Biochemist: A glutamate stands out on the helical face of this target, because the starting nanobody meets it with both tyrosines and an arginine. The target is a DUF3826 domain-containing protein from Bacteroides acidifaciens, possibly just one domain of it.

Target sequence: MKGLRRVLTEEQIEQILDKYTVGKVAFTLKGYQAIVPNMTEEETAFVLEQLKLAREQAIDYKNMKQISAVFEIYKTKCEQYFNEHGRNWRQMFKDYVNKRNAEKKAQGKKK

Starting nanobody, numbered sequentially rather than by an antibody scheme: DVQLQASGGGSVQAGGSLRLSCVASQNINSFVYMGWYRQVPGSQRERVALIATGFTEYAGSVEGRFTISRDNAKNSIYLQMNNLKPEDSAVYYCRAYRKGGYWGQGTQVTVSS

Here is the predicted structure of the unmutated complex.
Amino acid sequence: MKGLRRVLTEEQIEQILDKYTVGKVAFTLKGYQAIVPNMTEEETAFVLEQLKLAREQAIDYKNMKQISAVFEIYKTKCEQYFNEHGRNWRQMFKDYVNKRNAEKKAQGKKK
Amino acid sequence: DVQLQASGGGSVQAGGSLRLSCVASQNINSFVYMGWYRQVPGSQRERVALIATGFTEYAGSVEGRFTISRDNAKNSIYLQMNNLKPEDSAVYYCRAYRKGGYWGQGTQVTVSS
Repeated sequence: MKGLRRVLTEEQIEQILDKYTVGKVAFTLKGYQAIVPNMTEEETAFVLEQLKLAREQAIDYKNMKQISAVFEIYKTKCEQYFNEHGRNWRQMFKDYVNKRNAEKKAQGKKK
Repeated sequence: DVQLQASGGGSVQAGGSLRLSCVASQNINSFVYMGWYRQVPGSQRERVALIATGFTEYAGSVEGRFTISRDNAKNSIYLQMNNLKPEDSAVYYCRAYRKGGYWGQGTQVTVSS
């Protein structure tokens, strides 16, 4: 099926980002802030630039699969950036997942 | 050499509202992000709101009560602060970030019980 070629609204992009949760990580600034301890302003700026580029490049795609493929490119660039700039992405992500799982157990099954 | 001028602070009673303004000397689209920070004596500045292209974010303590916005034609960002609490009393600073950050002068917000 062919999709429409459209400029996505901010709300539509947010819906796609909310659904794109590979490994329990949303591709959003809040997601990165939850993973990266004491995230610096420079790191914040880099992530925001990748989110901006991903949104700009998504305007020509017509379905969620194609848009998610674009976001995966920029997600990978963010992860590489952290590894090259004094962080260990795999360890930070593992720690985040463990913390999130512990919080869910403390809050029960309703969440 | 970016200049940021913040204004709009003042005194209000709890439950009141204030609107802060920050005017930049350069096109605000050139910054990766802008934001509002606040500081009480003896503490570090904390970010209360951030705005970037397609994105806004708030500290949990102000979410639902504060709204950040920008007006590109006026090179300005704003912070609408509703349902103010005594805990919101602080000096508020405008921040702009592009390969380094720039601070505006602070504007005092005082919320009395």

Structural biologist: That glutamate is target E41. It hydrogen-bonds with binder Y33 and Y37 and forms a salt bridge with binder R95. The site also includes target leucines L29 and L48. Every structure and binding effect here is computed, not measured.

Biochemist: What comes of Y to W at position 33 in CDR1, with E to D at position 57 in CDR2?

Structural biologist: A predicted gain. W33 gives up tyrosine's hydrogen bond to target E41 but still packs on E41 and L48, and touches A45 instead of T44. The shorter D57 keeps the hydrogen bond to target Q33, turns packing on K30 into a salt bridge, and contacts L29. Either edit could be responsible. Both enter the template, the best design so far, against which each mutant is judged.

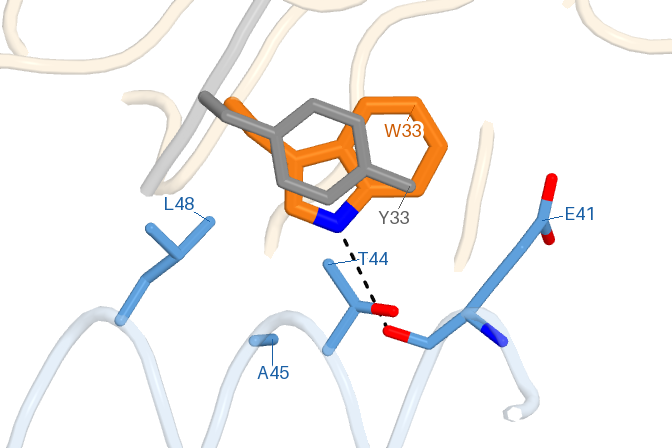
Y to W at position 33 beside target E41, T44, A45 and L48, with the old side chain gray, the new one orange and target residues blue. These views use one predicted model apiece and draw its polar contacts as dashes; the description keeps to bonds found in a majority of the models.

Biochemist: And G to K at position 54, in CDR2?

Structural biologist: The predicted effect is strongly negative. G54 has no steady target contact, and the mutant cannot be placed reliably. Lost contacts don't explain this, though added positive charge near target R55 might contribute.

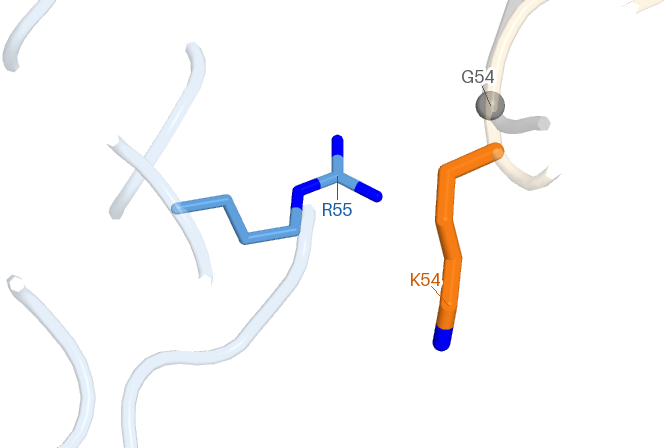
G to K at position 54, with target R55.

Biochemist: How about L to I at position 50, also in CDR2?

Structural biologist: It ranks far lower. In the template, L50 rests against target L29 and L48. Isoleucine keeps only L29, while binder F55 picks up target L17. Isoleucine is similarly hydrophobic but branches nearer the backbone, so shape probably matters here.

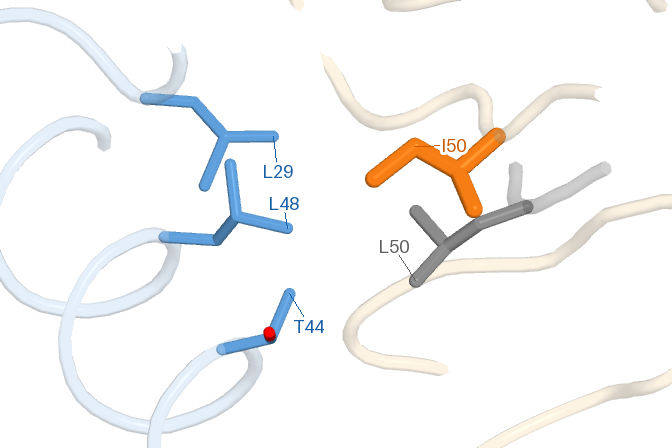
L to I at position 50, with target L29, T44 and L48.

Biochemist: Suppose G to K at position 54 comes with G to R at position 100, in CDR3.

Structural biologist: That is a large predicted loss. Neither glycine touches the target consistently, and no dependable complex emerges. K54 alone already does this, so we learn little about R100.

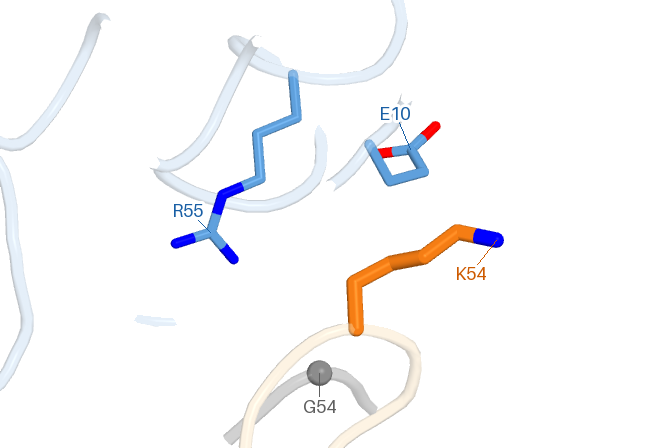
G to K at position 54 in the double mutant, with target E10 and R55.

Biochemist: What about L to Y at position 50 and R to N at position 95, in CDR3?

Structural biologist: This is expected to be a much weaker binder, and its placement is uncertain. Tyrosine puts a bulky ring where leucine meets target L29 and L48, while neutral asparagine cannot replace the salt bridge to target E41. Either could be costly.

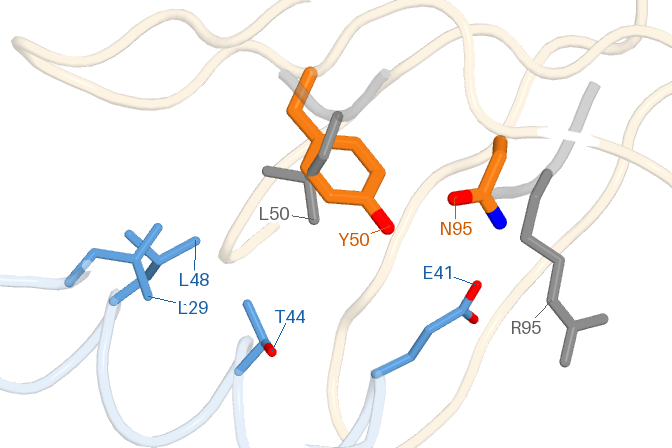
L to Y at position 50 and R to N at position 95, with target L29, E41, T44 and L48.

Biochemist: Take T to D at position 53 in CDR2, together with G to K at position 54.

Structural biologist: The ranking is about level, and the template stays. Neither original residue has a steady contact. Now K54 lies against target R55, and D53 sits near the like-charged target E56. The aspartate appears to offset the lysine's cost, perhaps by balancing the loop's charge.

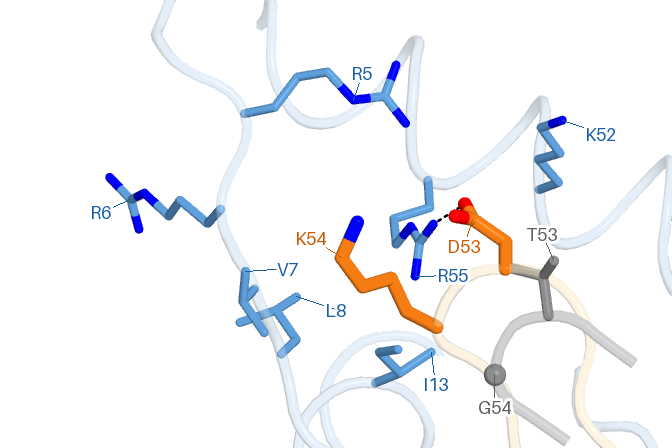
T to D at position 53 and G to K at position 54, with target residues including K52 and R55.

Biochemist: And T to D at position 53 by itself?

Structural biologist: The predicted effect is roughly neutral. Unlike threonine, aspartate forms a salt bridge with target K52, but it is also close to target E56. Attraction and repulsion may cancel.

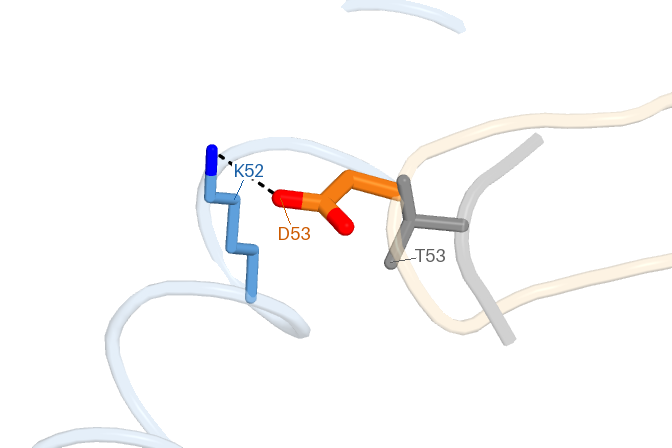
T to D at position 53, with target K52.

Biochemist: How does CDR2 respond to L to T at position 50 plus F to W at position 55?

Structural biologist: With a large predicted loss and no credible arrangement on the target. Threonine offers less hydrophobic surface to target L29 and L48. Tryptophan may crowd the place where F55 meets target L48, L51 and R55. Their effects can't be separated.

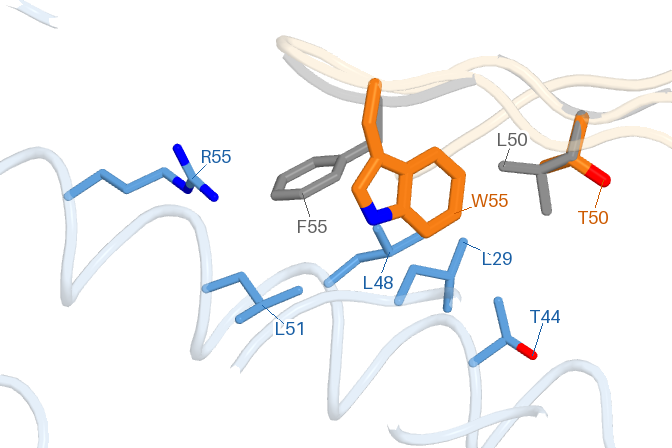
L to T at position 50 and F to W at position 55, laid onto the template's pose, with target L29, L48, L51 and R55.

Biochemist: What of V to I at position 32 in CDR1 and Y to F at position 97 in CDR3?

Structural biologist: They rank about even with the template and are not kept. I32 touches target A45 and E49 just as valine does, and F97 covers target E41, E42 and A45 as tyrosine does. The tyrosine hydroxyl looks dispensable.

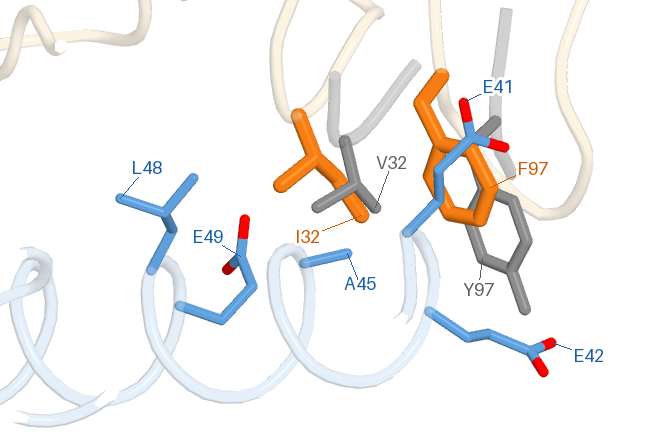
V to I at position 32 and Y to F at position 97, with target E41, E42, A45 and E49.

Biochemist: What does F to V at position 55 do?

Structural biologist: It is expected to make a stronger binder. Valine leaves target L51 and R55, keeps L48 and adds L29, while binder T53 now packs against target K52. A compact side chain may let CDR2 settle better on the leucines. V55 joins the template.

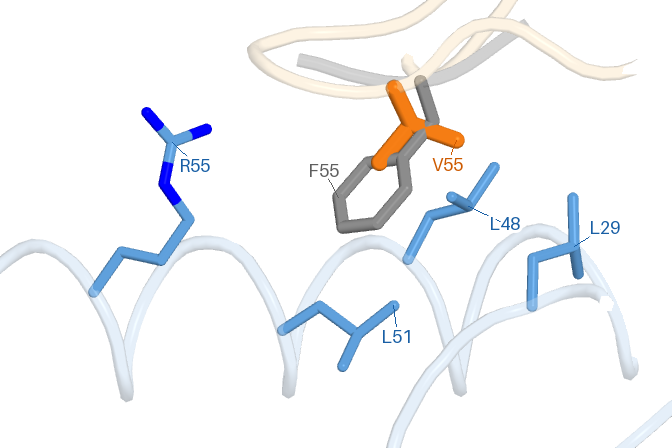
F to V at position 55, with target L29, L48, L51 and R55.

Biochemist: And Y to L at position 97?

Structural biologist: The predicted effect is sharply negative. Y97 lies across target E41, E42 and A45, and with leucine the complex is no longer well defined. Since phenylalanine is tolerated alongside I32, I infer that this helix surface suits a flat ring.

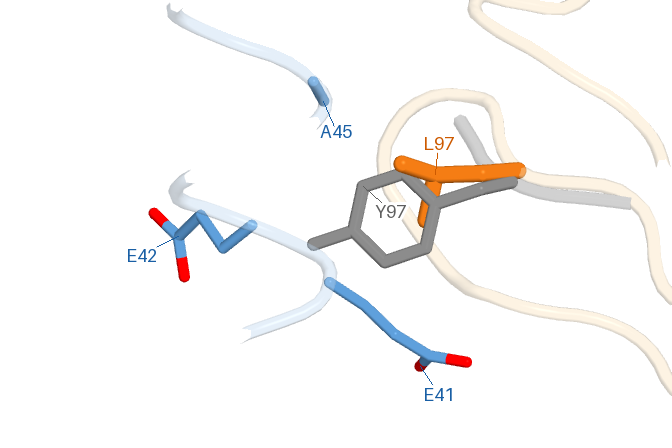
Y to L at position 97, laid onto the template's pose, with target E41, E42 and A45.

Biochemist: Consider V to Y at position 32 with L to F at position 50.

Structural biologist: That mutant ranks lower, and it docks differently. Position 32 moves from target A45 and E49 to K65 and S68. Position 50 leaves target L29 and L48 for A69, E72 and I73. One or both rings may be too large for the original site.

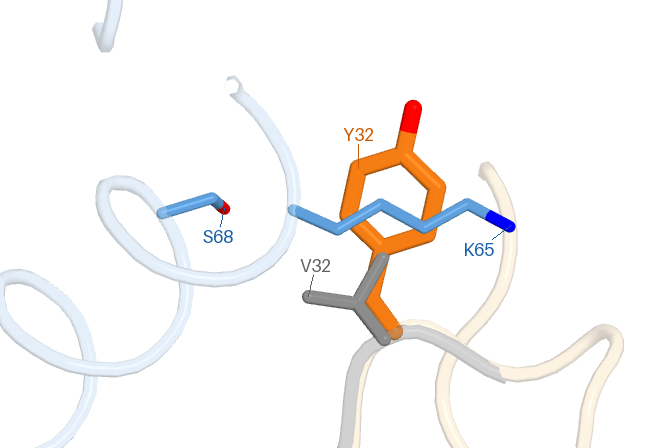
V to Y at position 32, with the old binder laid onto the new pose, beside target K65 and S68.

Biochemist: How do V to P at position 55 and Y to Q at position 97 fare?

Structural biologist: They bring a heavy predicted loss, leaving the binder's position unresolved. Proline restricts the backbone where V55 meets target L29 and L48. Glutamine removes the ring from target E41, E42 and A45. That echoes the leucine result at 97, but proline may contribute too.

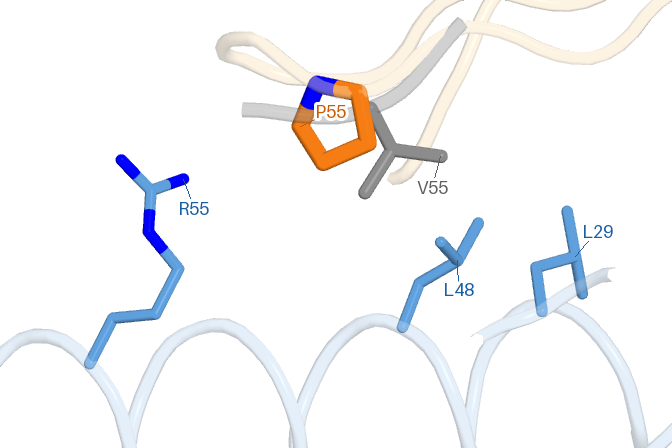
V to P at position 55, laid onto the template's pose, with target L29, L48 and R55.

Biochemist: What about L to D at position 50 and T to Q at position 53?

Structural biologist: It ranks far below the template, with no trustworthy docking. Aspartate would place a charge against target L29 and L48, which is usually costly. Glutamine replaces a threonine that packs on target K52 and has a backbone hydrogen bond with target R55. I suspect the aspartate, though neither edit is isolated.

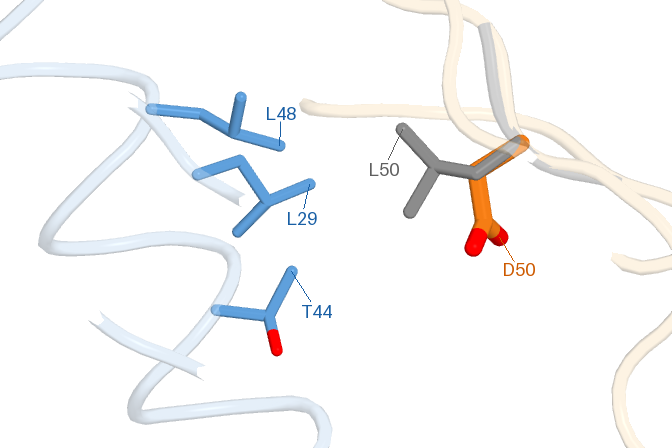
L to D at position 50, laid onto the template's pose, with target L29, T44 and L48.

Biochemist: Does T to D at position 53 behave differently with V55 present?

Structural biologist: The prediction is again essentially unchanged, so T53 stays. The backbone hydrogen bond with target R55 survives, but packing on target K52 goes and the aspartate is near target E56. Binder Y58 also loses its backbone hydrogen bond with target K30. These changes don't explain the level result.

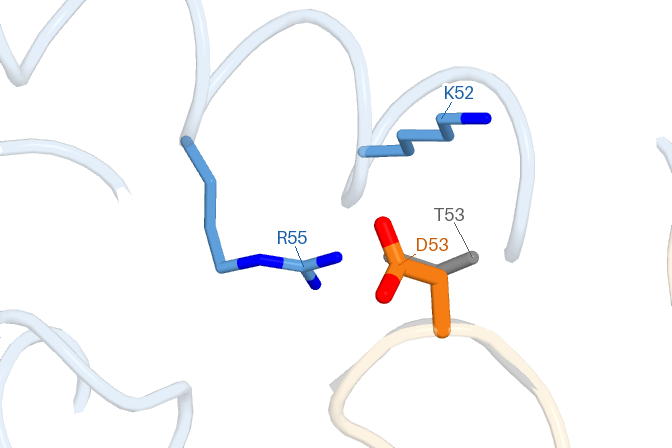
T to D at position 53, with target K52 and R55.

Biochemist: And Y to H at position 58, in CDR2?

Structural biologist: There is no clear predicted gain or loss, and it is not adopted. Both residues make a backbone hydrogen bond with target K30, which probably explains why the side chain matters little.

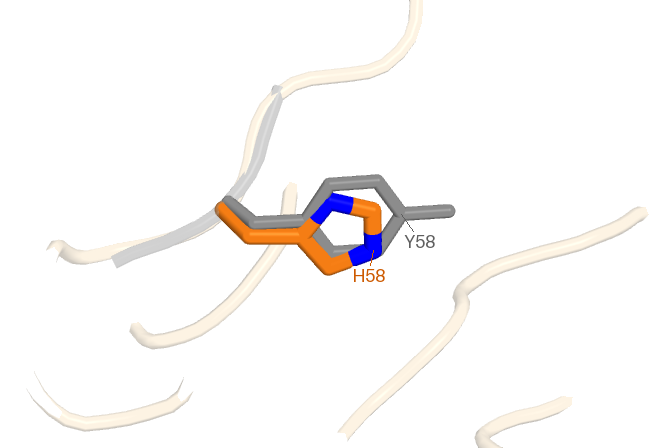
Y to H at position 58, with no target residue close enough to draw.

Biochemist: Which design comes out best overall?

Structural biologist: The template carrying W33, V55 and D57. It ranks far higher than the start, although its predicted interface is only moderately confident.

Final nanobody: DVQLQASGGGSVQAGGSLRLSCVASQNINSFVWMGWYRQVPGSQRERVALIATGVTDYAGSVEGRFTISRDNAKNSIYLQMNNLKPEDSAVYYCRAYRKGGYWGQGTQVTVSS

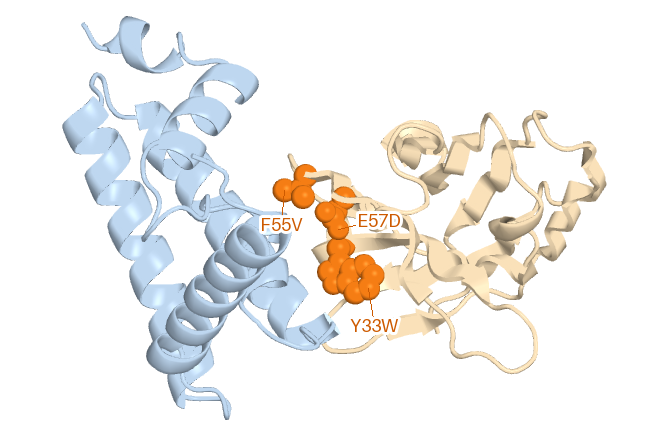
The whole final complex, with the target pale blue, the binder pale orange and side chains that differ from the start as orange spheres.

Biochemist: So what does this target want from a binder?

Structural biologist: The predictions favor compact hydrophobic side chains against target L29 and L48: leucine at binder position 50 and valine at 55. They favor an aromatic ring at 97 over target E41, E42 and A45. They also favor W33 on target L48 together with D57 beside target K30 and Q33, though only as a pair. Binder Y37 and R95 remain the polar partners of target E41, with neither examined alone.

Binder positions 53 and 58 tolerate some change, and 32 accepts isoleucine alongside F97. Avoid lysine at 54 without the neighbouring aspartate, losing the ring at 97, and replacing L50, where even isoleucine brings a large predicted loss.